Side-chain substitutions at the interface between a nanobody and a bacterial response regulator

A tyrosine on a β-strand lies at the centre of the site considered here, beside a helix that presents a glutamate and a small hydrophobic patch. The target is a two-component response regulator from Gammaproteobacteria, possibly a single domain of it, and the binder is a nanobody. All structures and binding effects described below are computed rather than measured.

The target sequence is: MTAPLTLLIVEDETPLAEMHANIFVTFPDSVRYYWRENLAQARMMIERFKPGLILLDNYLPDGRGINLLHELVQAHYPGDVVFTTAASDMENGV

The starting nanobody sequence is: QVQLVESGGGLVQPGGSLRLSCAASGFTDTKYSDIWVRQAPGKGPEWIAYIDYDGNIYRDDSTKGRFTISRDNAKNTLYLQMTSLKPEDTALYYCARVPISPEGGIYRGPGTQVTVSS

Predicted structure:
């Protein structure tokens, strides 16, 4: 028996946030998830709830998720971060 | 207090059909996805199909064409119509609900057993 997963989804498109959350219905333990549509709110949620897993889109209304990732790495954040951005942006040399 | 309760499981012969129901109660959210999941003995859970908030349906390929998901929003009930049942469909079938809100959650019912055997 393991501790519940606290999940943060950072995504500004509702259908994508919904799809990401639905993946976790088969996760073996309880999941508490939070969803925020921008980086400012995501930073507040990270400070408040210390999620163990963050699904992070790169293109958000108030900036780029890669910048938040860099902040978390520099702070030695213990949770995991997974980028959910479209591979097409990376293939286009963004 | 939120609750999901499945019904309609049982023993059925290969080639048979069953209709599962999932009654939801106590939810205050108006936007949610509803999902059917199954878990065979000794195996990990496997999603089967879901209906998102907008009513779009997504199905796993392995049961596509044999299993049909539907939802009656007025009765707050999710359904799974299963046909052409096979022994490998034997599993605990449960529903899950994922509200679409900033303070989301993932809720699962206790499940109903489906056994496909001669």
């Amino acid at each position: 028996m393991t501790a519940p997963l606290t999940l943060l989804i950072v995504e500004d498109e509702t259908p994508l946030a919904e799809m990401h959350a639905n993946i976790f219905v088969t996760f073996p333990d309880s999941v508490r998830y939070y969803w925020r549509e921008n980086l400012a709110q995501a930073r507040m949620m990270i400070e408040r709830f210390k999620p163990g897993l963050i699904l992070l889109d790169n293109y958000l209304p108030d900036g780029r998720g890669i910048n938040l990732l860099h902040e978390l790495v520099q702070a030695h954040y213990p949770g995991d971060v997974v980028f959910t951005t479209a591979a097409s942006d990376m293939e286009n040399g963004v | 207090q939120v609750q999901l309760v499945e019904s309609g499981g049982g023993l059925v012969q290969p080639g048979g059909s069953l209709r599962l129901s999932c009654a939801a109660s106590g939810f205050t959210d108006t936007k949610y996805s509803d999902i059917w999941v199954r878990q065979a003995p000794g195996k990990g859970p496997e999603w089967i199909a879901y209906i998102d908030y907008d009513g779009n349906i997504y199905r796993d390929d392995s049961t596509k064409g044999r299993f049909t998901i539907s939802r009656d929003n007025a009765k707050n009930t999710l359904y799974l119509q299963m046909t052409s049942l096979k022994p490998e469909d034997t599993a605990l079938y449960y529903c899950a609900r994922v509200p679409i809100s900033p303070e989301g959650g993932i809720y699962r019912g206790p499940g109903t057993q489906v056994t496909v055997s001669s």

Residues are numbered sequentially along each chain, not by an antibody scheme. The nanobody's CDR3 loop runs along the target strand from Val31 to Arg36, while CDR1 and CDR2 face Glu18 on the target helix. Each mutant is built from the working design, the best sequence so far, which is initially the starting one.

The first mutant combines Pro102Arg and Ile106Ala in CDR3. The backbone of Pro102 hydrogen-bonds to target Trp35 and Arg36, and Ile106 rests against target Phe24, Val25, Val31 and Tyr33. With these substitutions, binding is expected to decrease sharply relative to the working design. No reliable bound arrangement emerges, but alanine probably leaves the hydrophobic patch uncovered, and the new arginine may repel target Arg36.

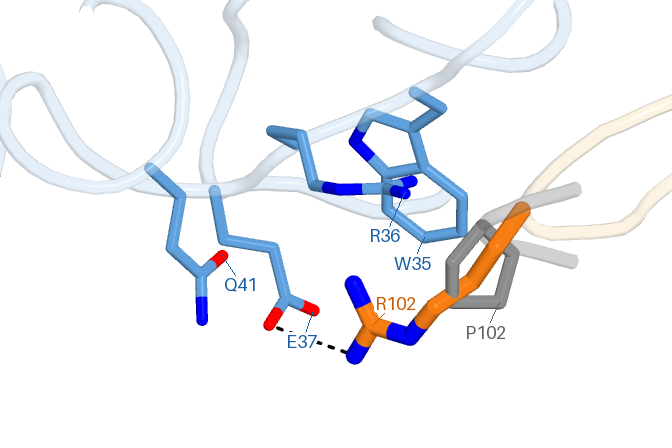
Pro102Arg is shown near target Trp35, Arg36 and Glu37, with the old side chain in gray, the new one in orange and target residues in blue. In every panel, a dashed line is a polar contact in that particular model; some don't hold up in repeat predictions, and the text doesn't count them.

Ser33Leu and Ser101Val replace two nanobody serines. Ser33, in CDR1, hydrogen-bonds to target Glu18 and Asn22, whereas Ser101, in CDR3, only grazes target Tyr33 and Trp35. Placed in the working design, the pair shifts predicted binding unfavorably. The new contacts are uncertain, though leucine has no hydroxyl with which to keep the bonds to the helix.

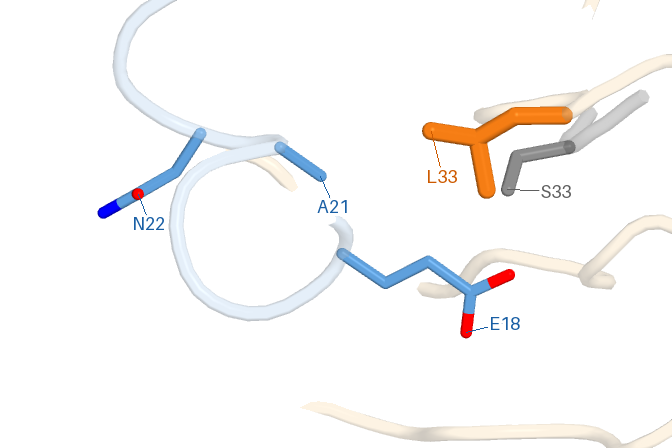
Ser33Leu is shown with target Glu18, Ala21 and Asn22.

Ser33Asp alters the same CDR1 serine, alongside Tyr53Ala in CDR2, where the tyrosine lies against target Glu18 and bonds to it through the backbone. For predicted binding, the combination is strongly detrimental. The mutant cannot be placed with confidence. A plausible cause is repulsion, since aspartate adds a negative charge near target Glu18, which already has the nanobody's Asp52 close by.

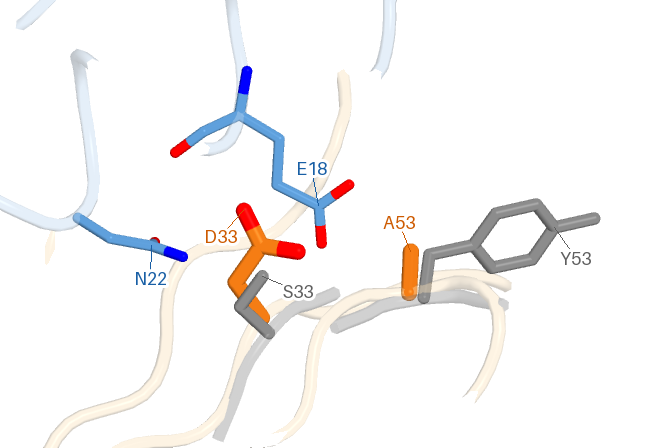
Ser33Asp and Tyr53Ala are laid onto the working design's pose beside target Glu18 and Asn22.

The next mutant carries Glu103Asp and Ile106Gly. In CDR3, Glu103 contacts target Tyr34 and forms a salt bridge with Arg36, while Ile106 covers the hydrophobic patch. When the pair is modelled, the complex is greatly destabilized and has no dependable geometry. Glycine removes the side chain that covers the patch, and the shorter aspartate may reach its partners less well.

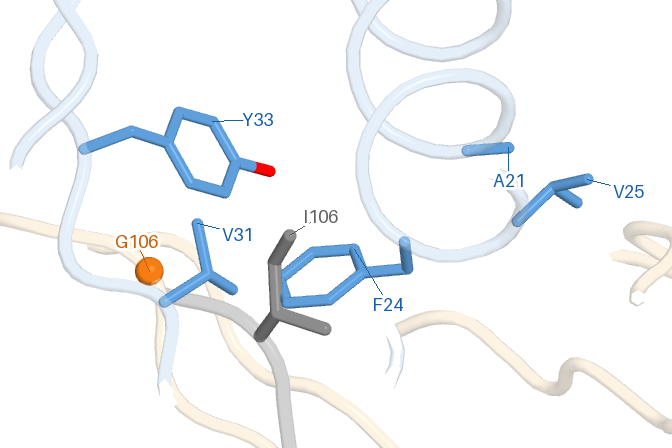
Ile106Gly is shown among target Phe24, Val25, Val31 and Tyr33.

Val98Tyr and Ser101Phe bring aromatic rings into CDR3, where Val98 sits against target Tyr33 and Ser101 lies at the margin of the contact. The predicted outcome for engagement of the target is a large loss. No trustworthy pose shows why, but the rings may be too bulky for the loop to lie close to the strand.

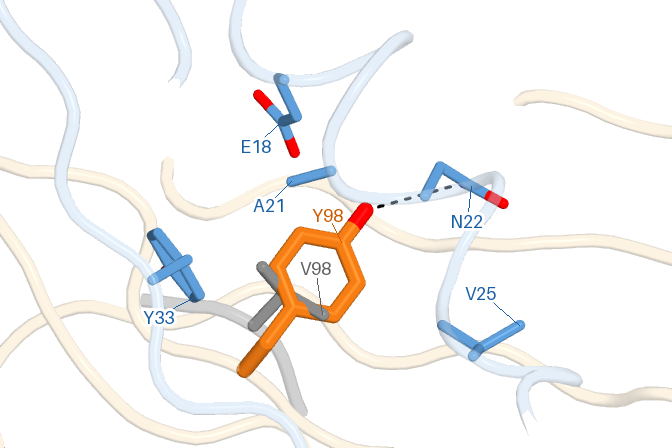
Val98Tyr is shown with target Asn22, Val25 and Tyr33.

Ser33Thr is then paired with Ile106Gly, changing both the serine that bonds to target Glu18 and Asn22 and the isoleucine on the hydrophobic patch. Binding is expected to fall far below that of the working design, and the contacts are unresolved. Because threonine keeps a hydroxyl, suspicion falls mainly on the glycine, although the added methyl group could also interfere.

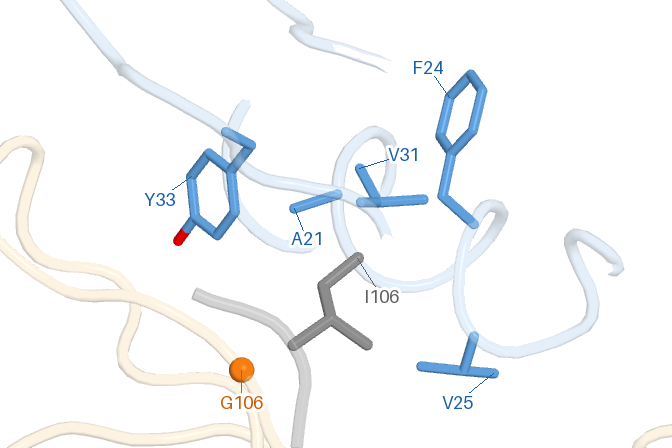
Ile106Gly is laid onto the working design's pose near target Phe24, Val25, Val31 and Tyr33.

Ser101Leu and Gly104Tyr alter the marginal CDR3 serine and a glycine whose backbone pairs with that of target Tyr33. In the working design, they shift computed binding very unfavorably, leaving no well-defined complex. Glycine permits close approach and unusual backbone angles, so a tyrosine here may disrupt the pairing, though leucine's share cannot be separated.

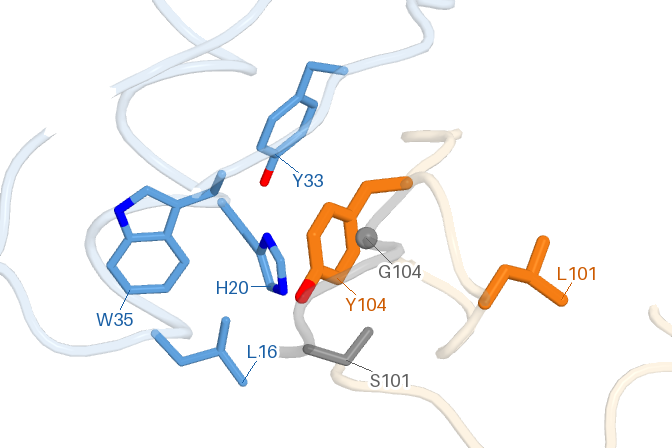
Gly104Tyr and Ser101Leu are shown with target Leu16, His20, Tyr33 and Trp35.

Val98Gly and Gly105Trp remove one CDR3 side chain and add another. Val98 leans on target Tyr33, which Gly105 scarcely reaches. The exchange is predicted to be highly detrimental to binding. The resulting pose is uncertain, so lost valine packing and a poor fit of the large indole both remain possible explanations.

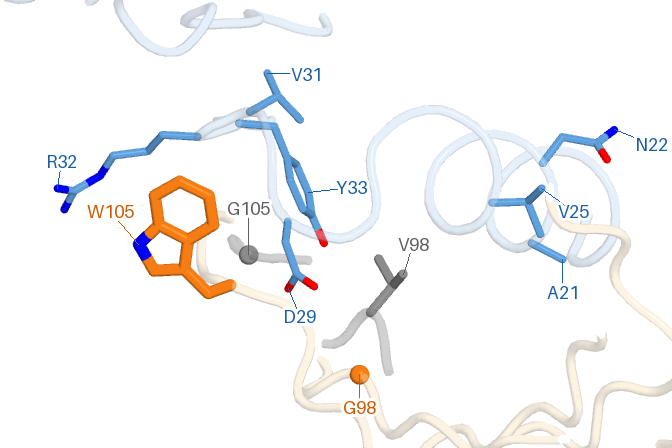
Gly105Trp and Val98Gly are shown with target Val25, Val31, Arg32 and Tyr33.

Glu103Asp returns with Ile106Ala, again changing the residues that meet target Tyr34 and Arg36 and the hydrophobic patch. In the model, the complex is severely destabilized, and no new contacts can be assigned. Alanine's methyl group appears to be no adequate substitute for isoleucine, although the aspartate may contribute to the loss.

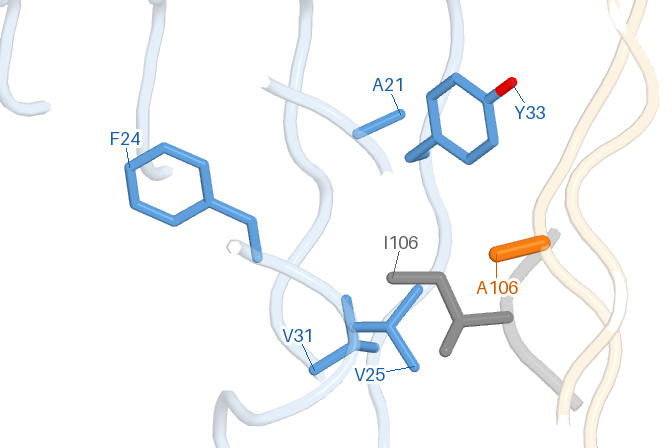
Ile106Ala is shown among target Phe24, Val25, Val31 and Tyr33.

Ser33Ala and Pro99Ile span both parts of the site: Ser33 bonds to the target helix, and the backbone of Pro99, in CDR3, bonds to target Tyr33. The computed outcome is a large loss of engagement, with no settled pose. Alanine lacks the bonding hydroxyl, and replacing the proline ring may loosen the loop.

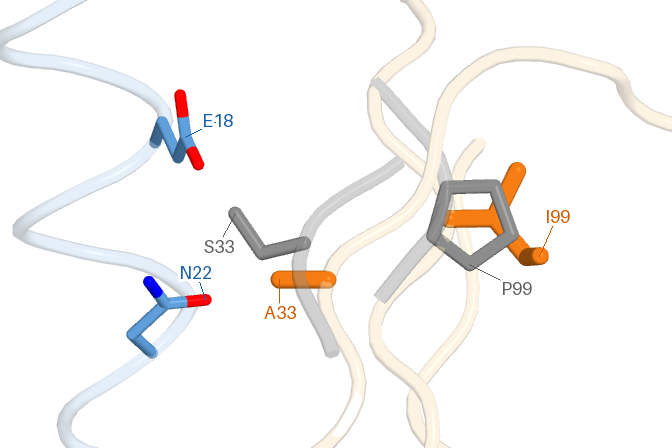
Ser33Ala and Pro99Ile are shown with target Glu18 and Asn22.

Asp52Ser and Gly105Leu also span the site. Asp52, in CDR2, lies close to the like-charged target Glu18, and Gly105 only brushes target Tyr33. With these substitutions, binding is expected to increase greatly relative to the working design. Ser52 now hydrogen-bonds to Glu18, and Leu105 lies against target Arg32. Elsewhere, nanobody Val98 reaches target Asn22 and the Ile106 backbone pairs with that of target Val31, while Glu103 loses its salt bridge and framework Arg108 its bond to the backbone of target Phe24. Relief of charge repulsion and fuller contact along the strand probably outweigh these losses, although neither substitution is tested alone. Both are carried forward into the working design.

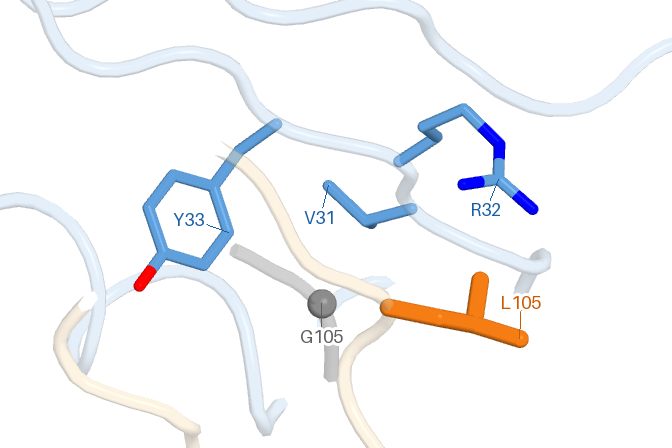
Gly105Leu is shown beside target Val31, Arg32 and Tyr33.

On this background, Ser52Arg and Pro99Ile replace the serine bonded to target Glu18 and the proline bonded to target Tyr33. Together they shift predicted binding very unfavorably, and no credible pose results. Arginine might complement the glutamate's charge, but it may be too long for the space, or any benefit may be masked by loss of the proline.

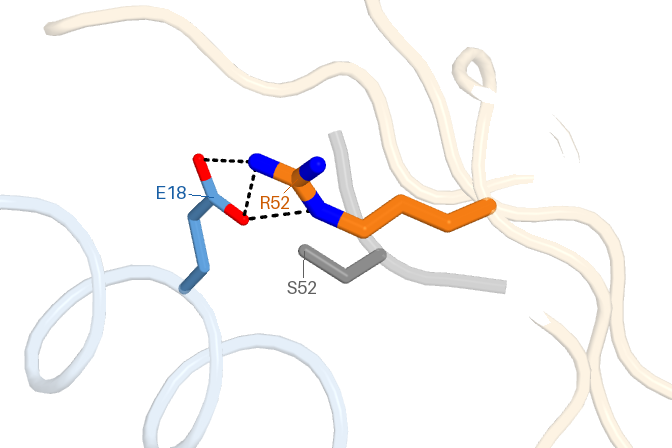
Ser52Arg is shown with target Glu18.

Pro99Leu and Ile106Glu change that proline and the isoleucine that now both covers the hydrophobic patch and pairs with target Val31. For modelled binding, the pair is strongly detrimental. Leu99 keeps the backbone bond to target Tyr33, but Glu106 touches only target Val25 and loses the backbone pairing. Nanobody Ser52 gives up its bond to Glu18, and Tyr50 gains contact with target Asn22 as Val98 loses it. The likeliest cause is the cost of placing a carboxylate on a nonpolar surface.

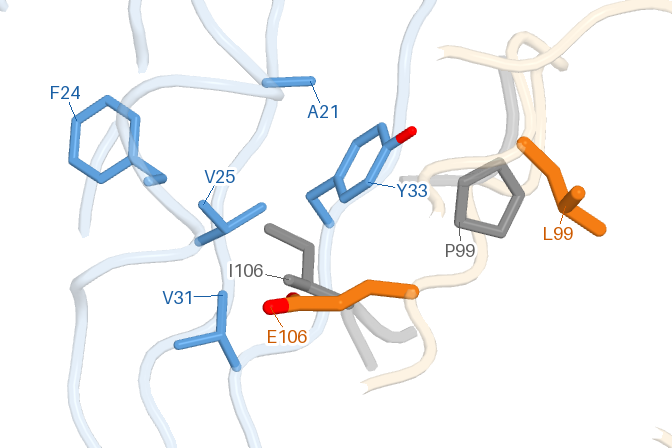
Ile106Glu and Pro99Leu are shown with target Phe24, Val25, Val31 and Tyr33.

Ser33Ala is next combined with Ile106Leu. The serine touches target Glu18 and bonds to it and to Asn22, while the isoleucine occupies the patch between helix and strand. When the mutant is modelled, the complex is greatly destabilized and its contacts cannot be read reliably. The missing hydroxyl may be responsible, or leucine's different branching may fit the patch poorly despite its similar hydrophobicity.

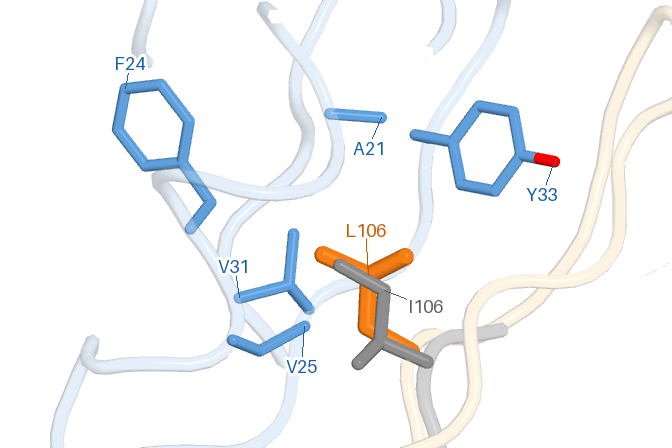
Ile106Leu is shown among target Phe24, Val25, Val31 and Tyr33.

Val98Tyr and Pro99Val alter adjacent CDR3 residues, the valine touching target Asn22 and Tyr33 and the proline bonding to Tyr33. The predicted outcome for engagement is a large loss, without a convincing bound pose. As in earlier mutants at these positions, crowding by the ring and a less constrained loop are reasonable inferences.

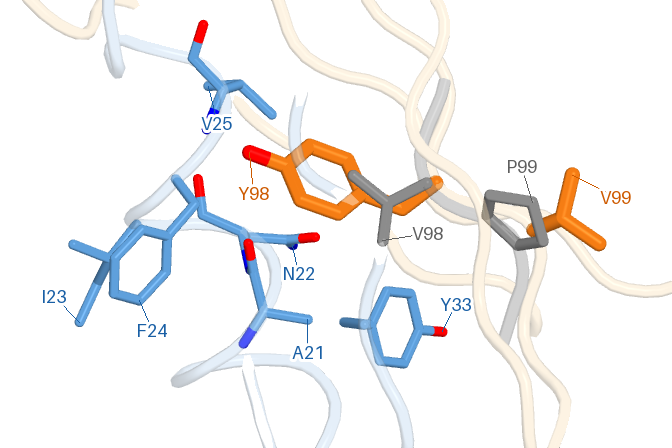
Val98Tyr and Pro99Val are laid onto the working design's pose near target Asn22, Val25 and Tyr33.

Tyr53Ser and Pro102Trp remove an aromatic ring from CDR2 and add one to CDR3. Tyr53 rests on target Thr14 and Glu18, with a backbone bond to the latter, and the Pro102 backbone bonds to target Trp35 and Arg36. Binding is expected to increase relative to the working design. Both positions keep their backbone bonds, while Ser53 adds a side-chain bond to Glu18 and Trp102 lies against target Trp35 and Glu37. Nanobody Arg108 regains its bond to target Phe24, and Ser52 loses its bond to Glu18. The gain may come from the broad indole surface, the new hydroxyl or both, and the two substitutions are retained.

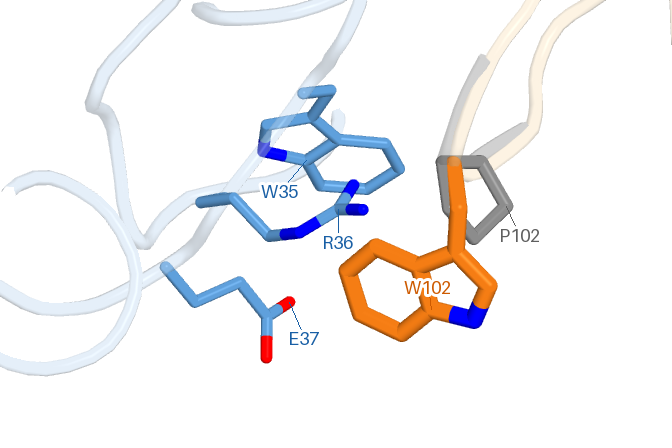
Pro102Trp is shown with target Trp35, Arg36 and Glu37.

The best design overall therefore carries Asp52Ser, Tyr53Ser, Pro102Trp and Gly105Leu. It is predicted to bind far better than the starting nanobody, with moderate confidence in the modelled interface.

Its sequence is: QVQLVESGGGLVQPGGSLRLSCAASGFTDTKYSDIWVRQAPGKGPEWIAYISSDGNIYRDDSTKGRFTISRDNAKNTLYLQMTSLKPEDTALYYCARVPISWEGLIYRGPGTQVTVSS

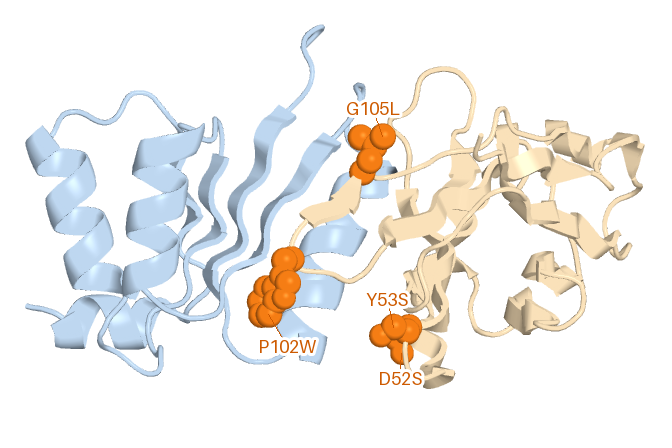
The whole final complex is shown with the target in pale blue, the nanobody in pale orange and the side chains that differ from the start as orange spheres.

Taken together, the predictions favor a CDR3 that pairs with the target strand, the backbones of nanobody positions 102, 104 and 106 meeting those of target Trp35, Tyr33 and Val31. They favor isoleucine at 106 on the hydrophobic patch, a compact valine at 98, proline at 99 and glycine at 104, with tryptophan at 102 and leucine at 105 extending the contact along the strand. Facing target Glu18 and Asn22, they favor small, neutral hydrogen-bond donors, here serines at nanobody positions 33, 52 and 53. Framework contacts with target Val25 and Thr26, and the bonds from nanobody Arg108 to the target backbone, complete the modelled interface, though these residues are never varied.

The predictions disfavor acidic side chains near target Glu18, a shortened or charged residue at nanobody position 106, replacement of its Ser33 or Pro99, and aromatic bulk at 98 or 104. Because every mutant carries two substitutions, each of these preferences is an inference, best supported where different pairings point the same way.